The target was the pyridoxamine 5'-phosphate oxidase N-terminal domain-containing protein.

Target sequence: MTNVEKISEFLTQAKVFTFLTVDNGQPKGRPFGFHLVDGDRIYFGTGTFKNCFKQLSADPHVEVMAVNGGKFMRYDGLAKIVKDDALLAKVHEAMPQLKETYDKNGWEIVLFYLENGHAEIRGLFEVEEEFDV

Starting binder sequence: MSERERQLEELAEKMRAAGFAEDNVEAIVEVAADDPEILKAGLFYVDNGSADESESDIVDILGRNPHFQRVLKRVQERR

Predicted starting complex, target first:
Amino acid sequence: MTNVEKISEFLTQAKVFTFLTVDNGQPKGRPFGFHLVDGDRIYFGTGTFKNCFKQLSADPHVEVMAVNGGKFMRYDGLAKIVKDDALLAKVHEAMPQLKETYDKNGWEIVLFYLENGHAEIRGLFEVEEEFDV
Amino acid sequence: MSERERQLEELAEKMRAAGFAEDNVEAIVEVAADDPEILKAGLFYVDNGSADESESDIVDILGRNPHFQRVLKRVQERR
Repeated sequence: MTNVEKISEFLTQAKVFTFLTVDNGQPKGRPFGFHLVDGDRIYFGTGTFKNCFKQLSADPHVEVMAVNGGKFMRYDGLAKIVKDDALLAKVHEAMPQLKETYDKNGWEIVLFYLENGHAEIRGLFEVEEEFDV
Repeated sequence: MSERERQLEELAEKMRAAGFAEDNVEAIVEVAADDPEILKAGLFYVDNGSADESESDIVDILGRNPHFQRVLKRVQERR
């Protein structure tokens, strides 16, 4: 499996994962549930009105943390916002009811990936895998 | 009324008080009725989350859940 596929499989099995941002030096976290693999990148999404979007726009240092079974994964990097209609269409194909809900509420989604990504998958006492993405 | 039914009514009431759209309230409650972990997480989130982000956060988290997609589609088509 490629490194991207390893991360994606872990996120899929965890189902819900934590997205961490920096708010003026203070760590902030909230649950996320969506990712999309396209090419050699893993994309995430958030509404433009959310605090985490404002935070990652001001300071791109971010981390994804996921737990599955007796293991957890950290995946950190620099959030890079993308504007890509073809990619957005893939998100809408995966979650068509999400698109309708966003449209009804006047919400706008943006997509981003982690540039200079680094991941580790850990058991309780040791790093089992560690790699750059 | 069972404790579970009371919790589902509490979840719906709190989501409405927080300003959730009725389509989303109906879909989230129906999914929570069939999944105790979703009910527990939903109650925790409406009690502790940011009022102006909680609706979109819950919808985003459930976005790929097949049950939520089916229920939300049905509810949206009624309107």

All structures and binding effects described here were predicted by computation, not measured.

## Round 1: E53P and Q76G

Swapped into the starting design, which was the first template, E53P and Q76G severely impaired predicted binding. Binder E53 had touched target K50 and hydrogen-bonded to N51, while binder Q76 had touched target E100 and hydrogen-bonded to T101. The variant could not be placed reliably. Proline and glycine both tend to destabilize helices, so helices 4 and 5 may have suffered.

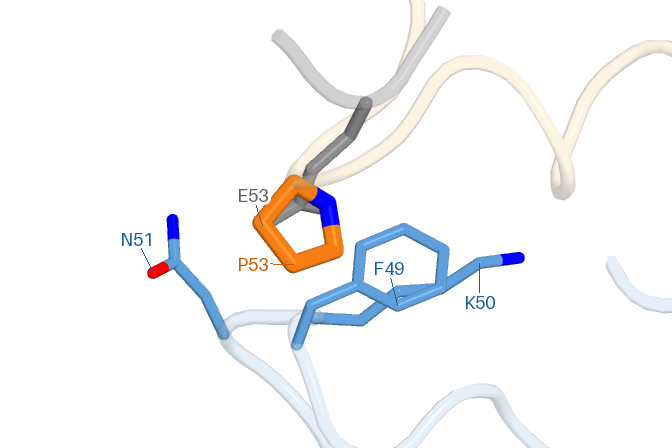
E53P near target F49, K50 and N51, with the variant overlaid on the earlier pose (old side chain gray, new orange, target residues blue). Dashes in these pictures mark polar contacts in a single prediction; a bond that most other predictions lack is treated as absent in the text.

## Round 2: S56A and D60E

For predicted binding, S56A and D60E were highly beneficial, and the variant became the template. In helix 4, S56 had lain against target F49 and W107, whereas A56 met Y102 and W107. E60 kept the aspartate's salt bridge to target K50 and hydrogen bond to Y102, and also reached L98. Binder N24 gained hydrogen bonds to target Q97 and T101. A small nonpolar residue among aromatic rings and a longer acid both plausibly helped, though their effects were not separated.

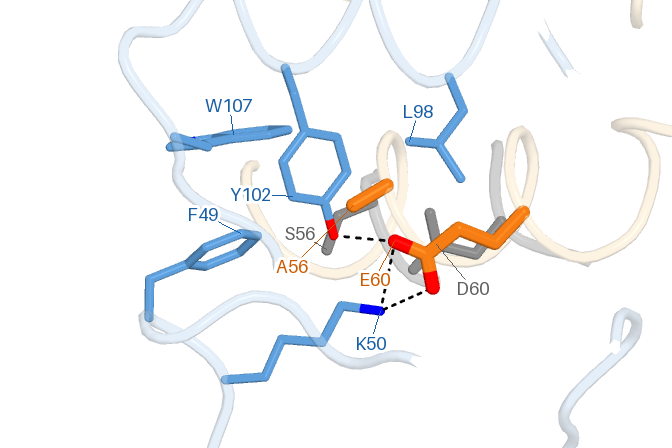
D60E and S56A with target F49, K50, L98, Y102 and W107.

## Round 3: Y45M

The outcome of Y45M was a gain in predicted binding, and it was carried forward. Both side chains rested on target P31 from helix 3, but flexible methionine may have fitted the proline ring better. Binder I61 gained contact with target V16, and E60 traded its salt bridge for hydrogen bonds to the target backbone at G33 and F34.

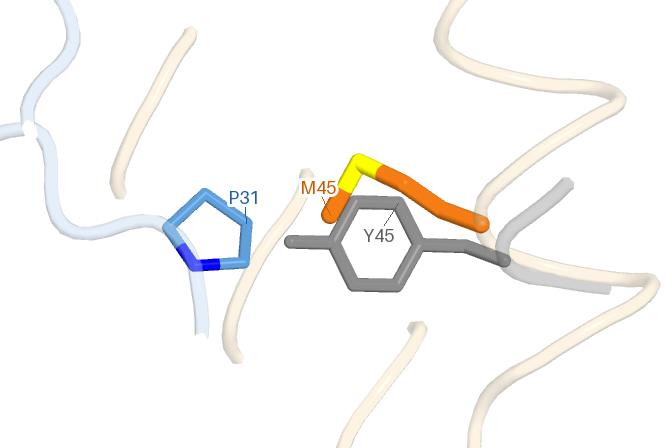
Y45M with target P31.

## Round 4: N24L

Introduced into the template, N24L did not appreciably alter predicted binding and was not kept. In helix 2, N24 had hydrogen-bonded to target Q97 and T101, whereas leucine simply leaned against Q97. Nonpolar contact may have compensated, as may a new salt bridge between binder D35 and target K15.

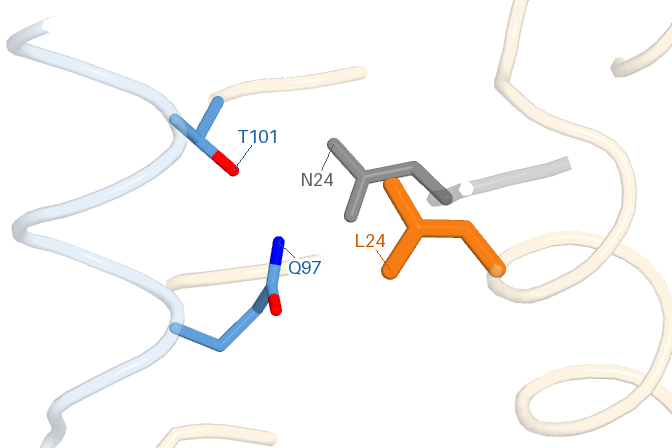
N24L with target Q97 and T101.

## Round 5: D52F and A56M

For predicted binding, D52F and A56M were very harmful, and both were discarded. In helix 4, D52 had touched target F49 and W107, and A56 had touched Y102 and W107. No dependable model of the complex emerged. Two larger side chains may have overcrowded this aromatic patch.

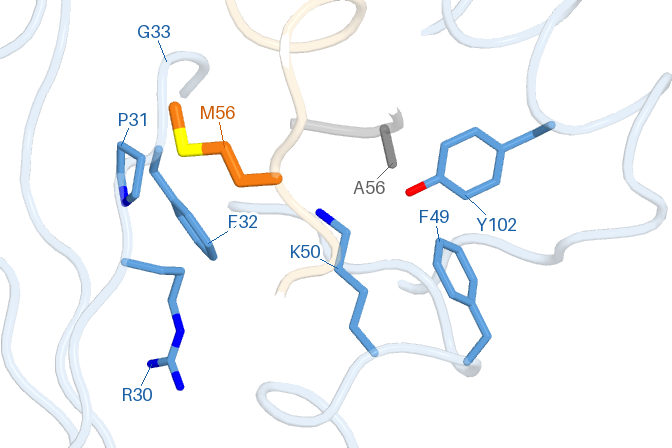
A56M, overlaid on the earlier pose, with target R30, P31, F32, G33, F49, K50 and Y102.

## Round 6: R64I

The outcome of R64I was a loss of predicted binding, so the template stood. From the loop after helix 4, R64 had contacted target F34 and A94. Isoleucine met A94 and M95 instead, and binder E60 returned from the target backbone to K50. A branched, nonpolar residue may have been ill suited to a site beside polar backbone groups.

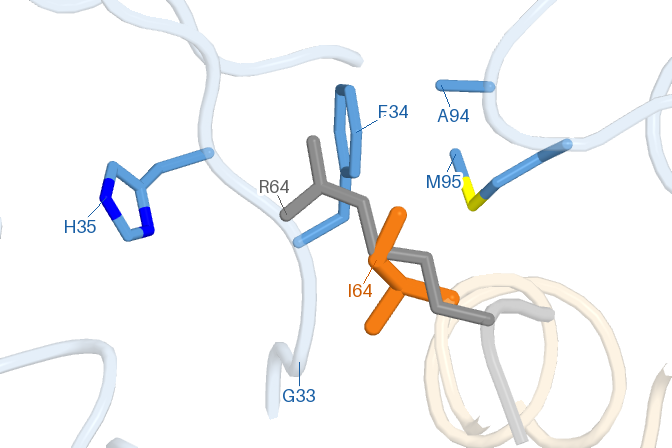
R64I with target G33, F34, H35, A94 and M95.

## Round 7: M45L and A56E

Placed in the template, M45L and A56E sharply weakened predicted binding and were dropped. Leucine preserved methionine's contact with target P31. E56 kept alanine's neighbors, target Y102 and W107, and added contact with F49, a salt bridge to K50 and a hydrogen bond to Y102. These additions did not explain the loss. Burying a charge near binder E60 may have been costly, and binder D23 and N24 lost hydrogen bonds to target Q97, but leucine could also have contributed.

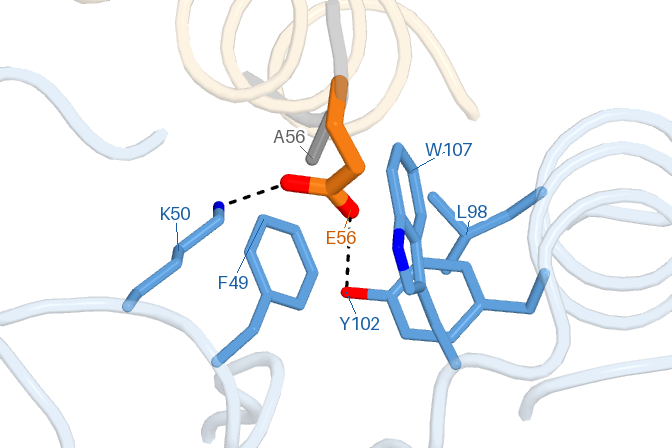
A56E with target F49, K50, L98, Y102 and W107.

## Round 8: E55W and E60M

For predicted binding, E55W and E60M were strongly detrimental, and neither was retained. In helix 4, E55 had rested against target T101, which tryptophan only grazed. M60 contacted target G45, T46, M95, L98 and Y102 but could not reproduce glutamate's hydrogen bonds to G33 and F34. Wider nonpolar contact may not have made up for the missing carboxylate, although the tryptophan confounded this reading.

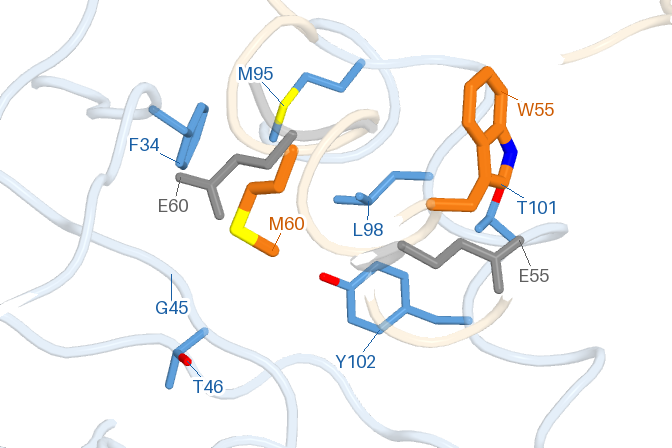
E60M and E55W with target F34, G45, T46, M95, L98, T101 and Y102.

## Round 9: N24T

The outcome of N24T was a large loss of predicted binding, and it was rejected. Threonine gave up asparagine's hydrogen bonds to target Q97 and T101 and made no persistent contact of its own. Since leucine had been tolerated, reaching Q97 probably mattered more than polarity. Threonine's branching near the backbone may also have disfavored helix 2.

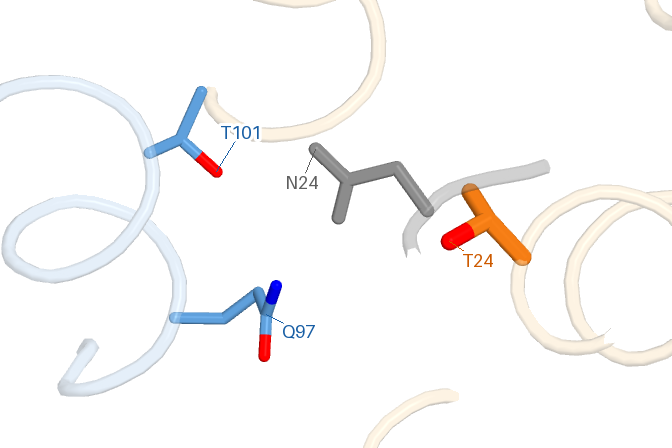
N24T with target Q97 and T101.

## Round 10: L72Q

Swapped into the template, L72Q left predicted binding essentially unchanged and was not adopted. Both residues lay against target Q97 from helix 5, suggesting that this contact did not require a hydrophobic side chain. Binder E60 moved from the target backbone to K50 and Y102, so that shift alone was unlikely to explain the loss with R64I.

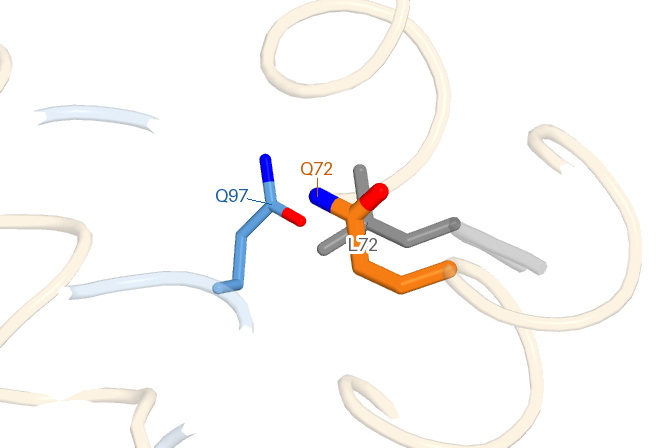
L72Q with target Q97.

## Round 11: R64Q and L72A

For predicted binding, R64Q and L72A were inconsequential, and the template was unchanged. In place of arginine's contacts with target F34 and A94, Q64 hydrogen-bonded to the H35 backbone and touched M95. A72, like leucine, contacted target Q97. Unless the two effects cancelled, position 64 could accept an uncharged hydrogen-bond donor and position 72 needed little bulk.

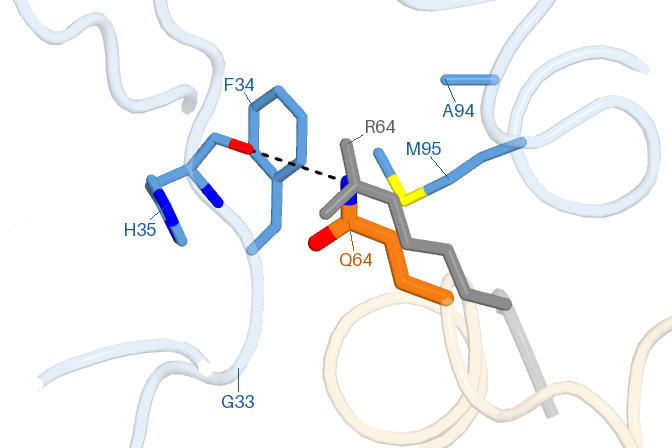
R64Q with target G33, F34, H35, A94 and M95.

## Round 12: E55D and Q69G

The outcome of E55D and Q69G was a steep fall in predicted binding, and both were set aside. Binder E55 had touched target T101, and Q69 in helix 5 had hydrogen-bonded to the backbone of target A94. The variant's position on the target was uncertain. Glycine removed the side chain available for that bond, and both replacements favor helices less, so either could have been responsible.

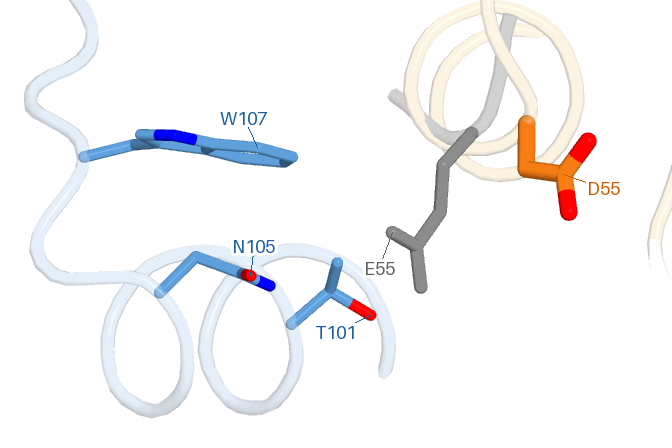
E55D with target T101, N105 and W107.

## Round 13: E55K and R64A

Introduced together, E55K and R64A greatly impaired predicted binding and were not kept. K55 contacted target W107 instead of T101, while A64 retained target F34 but lost A94. The charge reversal may have been unfavorable near target K104, and alanine lacked the length and polarity of arginine or glutamine. The two explanations could not be distinguished.

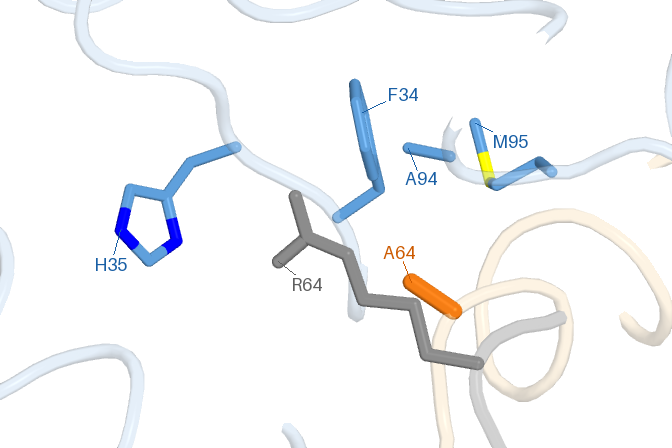
R64A with target F34, H35, A94 and M95.

## Round 14: D52S and E60D

For predicted binding, D52S and E60D were markedly harmful, so the template remained. Serine kept aspartate's contacts with target F49 and W107. D60 bonded to target K50 and Y102 instead of the G33 and F34 backbone. Glutamate had made the same switch harmlessly in round 10, so the contacts left the loss unexplained. A preference for the longer acid would agree with round 2, but removing the charge at position 52 may also have mattered.

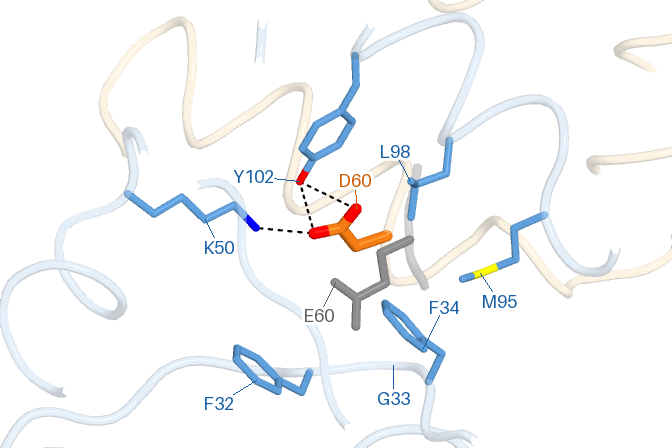
E60D with target F32, G33, F34, K50, M95, L98 and Y102.

## Round 15: S54A and D57S

The outcome of S54A and D57S was a gain in predicted binding, and this variant became the template. Neither residue at position 54 made lasting target contact, though alanine may have stabilized helix 4. S57 replaced aspartate's salt bridge to target K50 with a hydrogen bond, and binder E60 again paired with K50 and Y102. Removing one acid may have eased repulsion around that lysine, but neither substitution was tested alone.

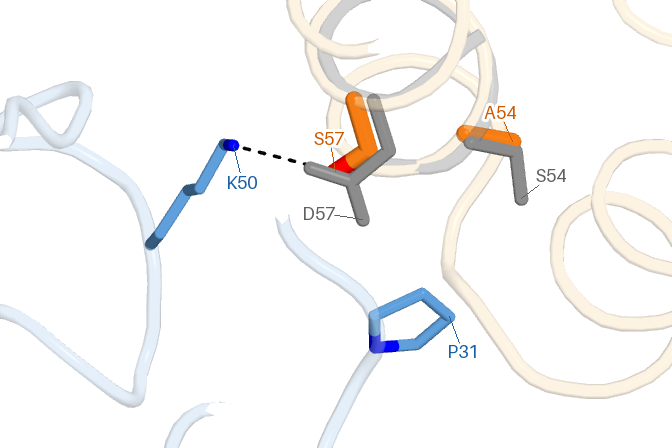
D57S and S54A with target P31 and K50.

## Round 16: N24Q and A56D

Swapped into the new template, N24Q and A56D severely reduced predicted binding and were discarded. Binder N24 had hydrogen-bonded to target Q97 and T101, and A56 had nestled against F49, Y102 and W107. No trustworthy binding arrangement was obtained. Aspartate probably suited the aromatic patch poorly, in line with the other replacements of A56, although glutamine could have shared the blame.

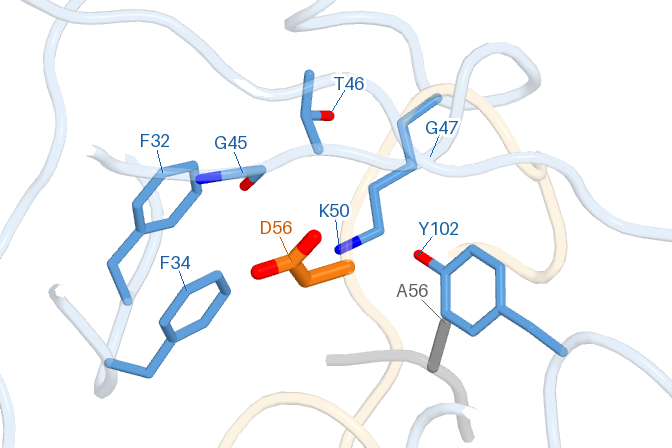
A56D, overlaid on the earlier pose, with target F32, F34, G45, T46, G47, K50 and Y102.

## Round 17: N24A and E53N

For predicted binding, N24A and E53N were very damaging, and neither was carried forward. A24 lost asparagine's hold on target Q97 and T101. N53 still touched target K50 but lacked glutamate's complementary charge. The disengagement at position 24 resembled that seen with threonine, though the lost charge may have added to the effect.

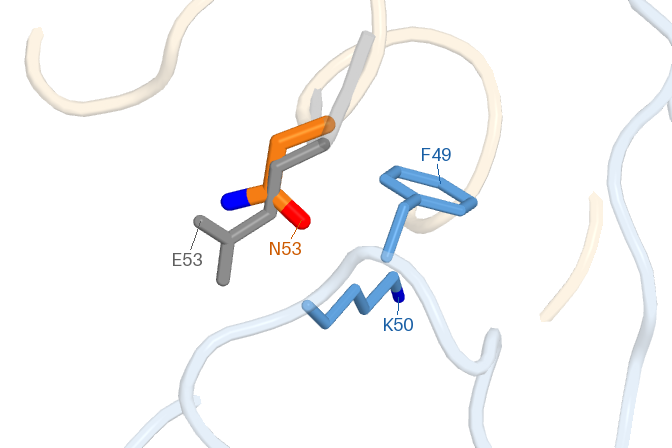
E53N with target F49 and K50.

## Final design and target preferences

The best design came from round 15 and carried Y45M, S54A, S56A, D57S and D60E. Its interface was modelled with confidence, and its predicted binding far exceeded that of the starting design.

Final binder sequence: MSERERQLEELAEKMRAAGFAEDNVEAIVEVAADDPEILKAGLFMVDNGSADEAEASIVEILGRNPHFQRVLKRVQERR

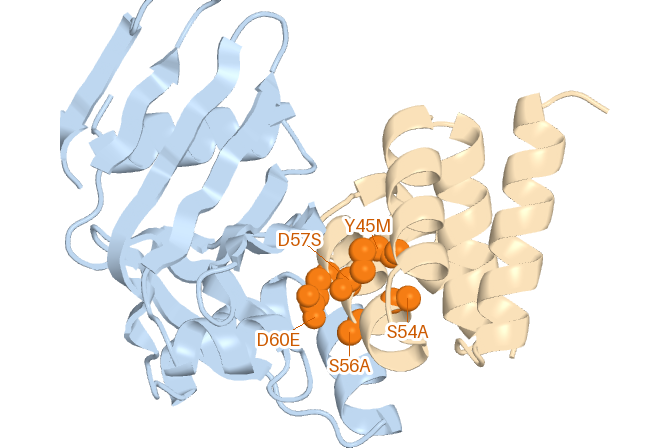
The final complex, with the target pale blue, the binder pale orange and side chains differing from the start as orange spheres.

The predictions favored an interface centered on binder helix 4, with a small nonpolar residue at 56 against target F49, Y102 and W107, glutamate at 60 within reach of K50 and Y102, and alanine at 54 together with serine at 57. These preferences all came from paired substitutions. Single substitutions supported methionine over tyrosine at 45 against target P31, a residue at 24 that reached Q97 (asparagine or leucine), and arginine over isoleucine at 64. Glutamine at 64 also appeared acceptable, and position 72 was permissive.

The predictions disfavored threonine at 24 and, less directly, bulky or acidic residues at 56, methionine or aspartate at 60, and proline or glycine in the contacting helices. Every variant that replaced binder D52, E53, E55, Q69 or Q76 fared much worse, always alongside a second change, so keeping those residues was the cautious choice.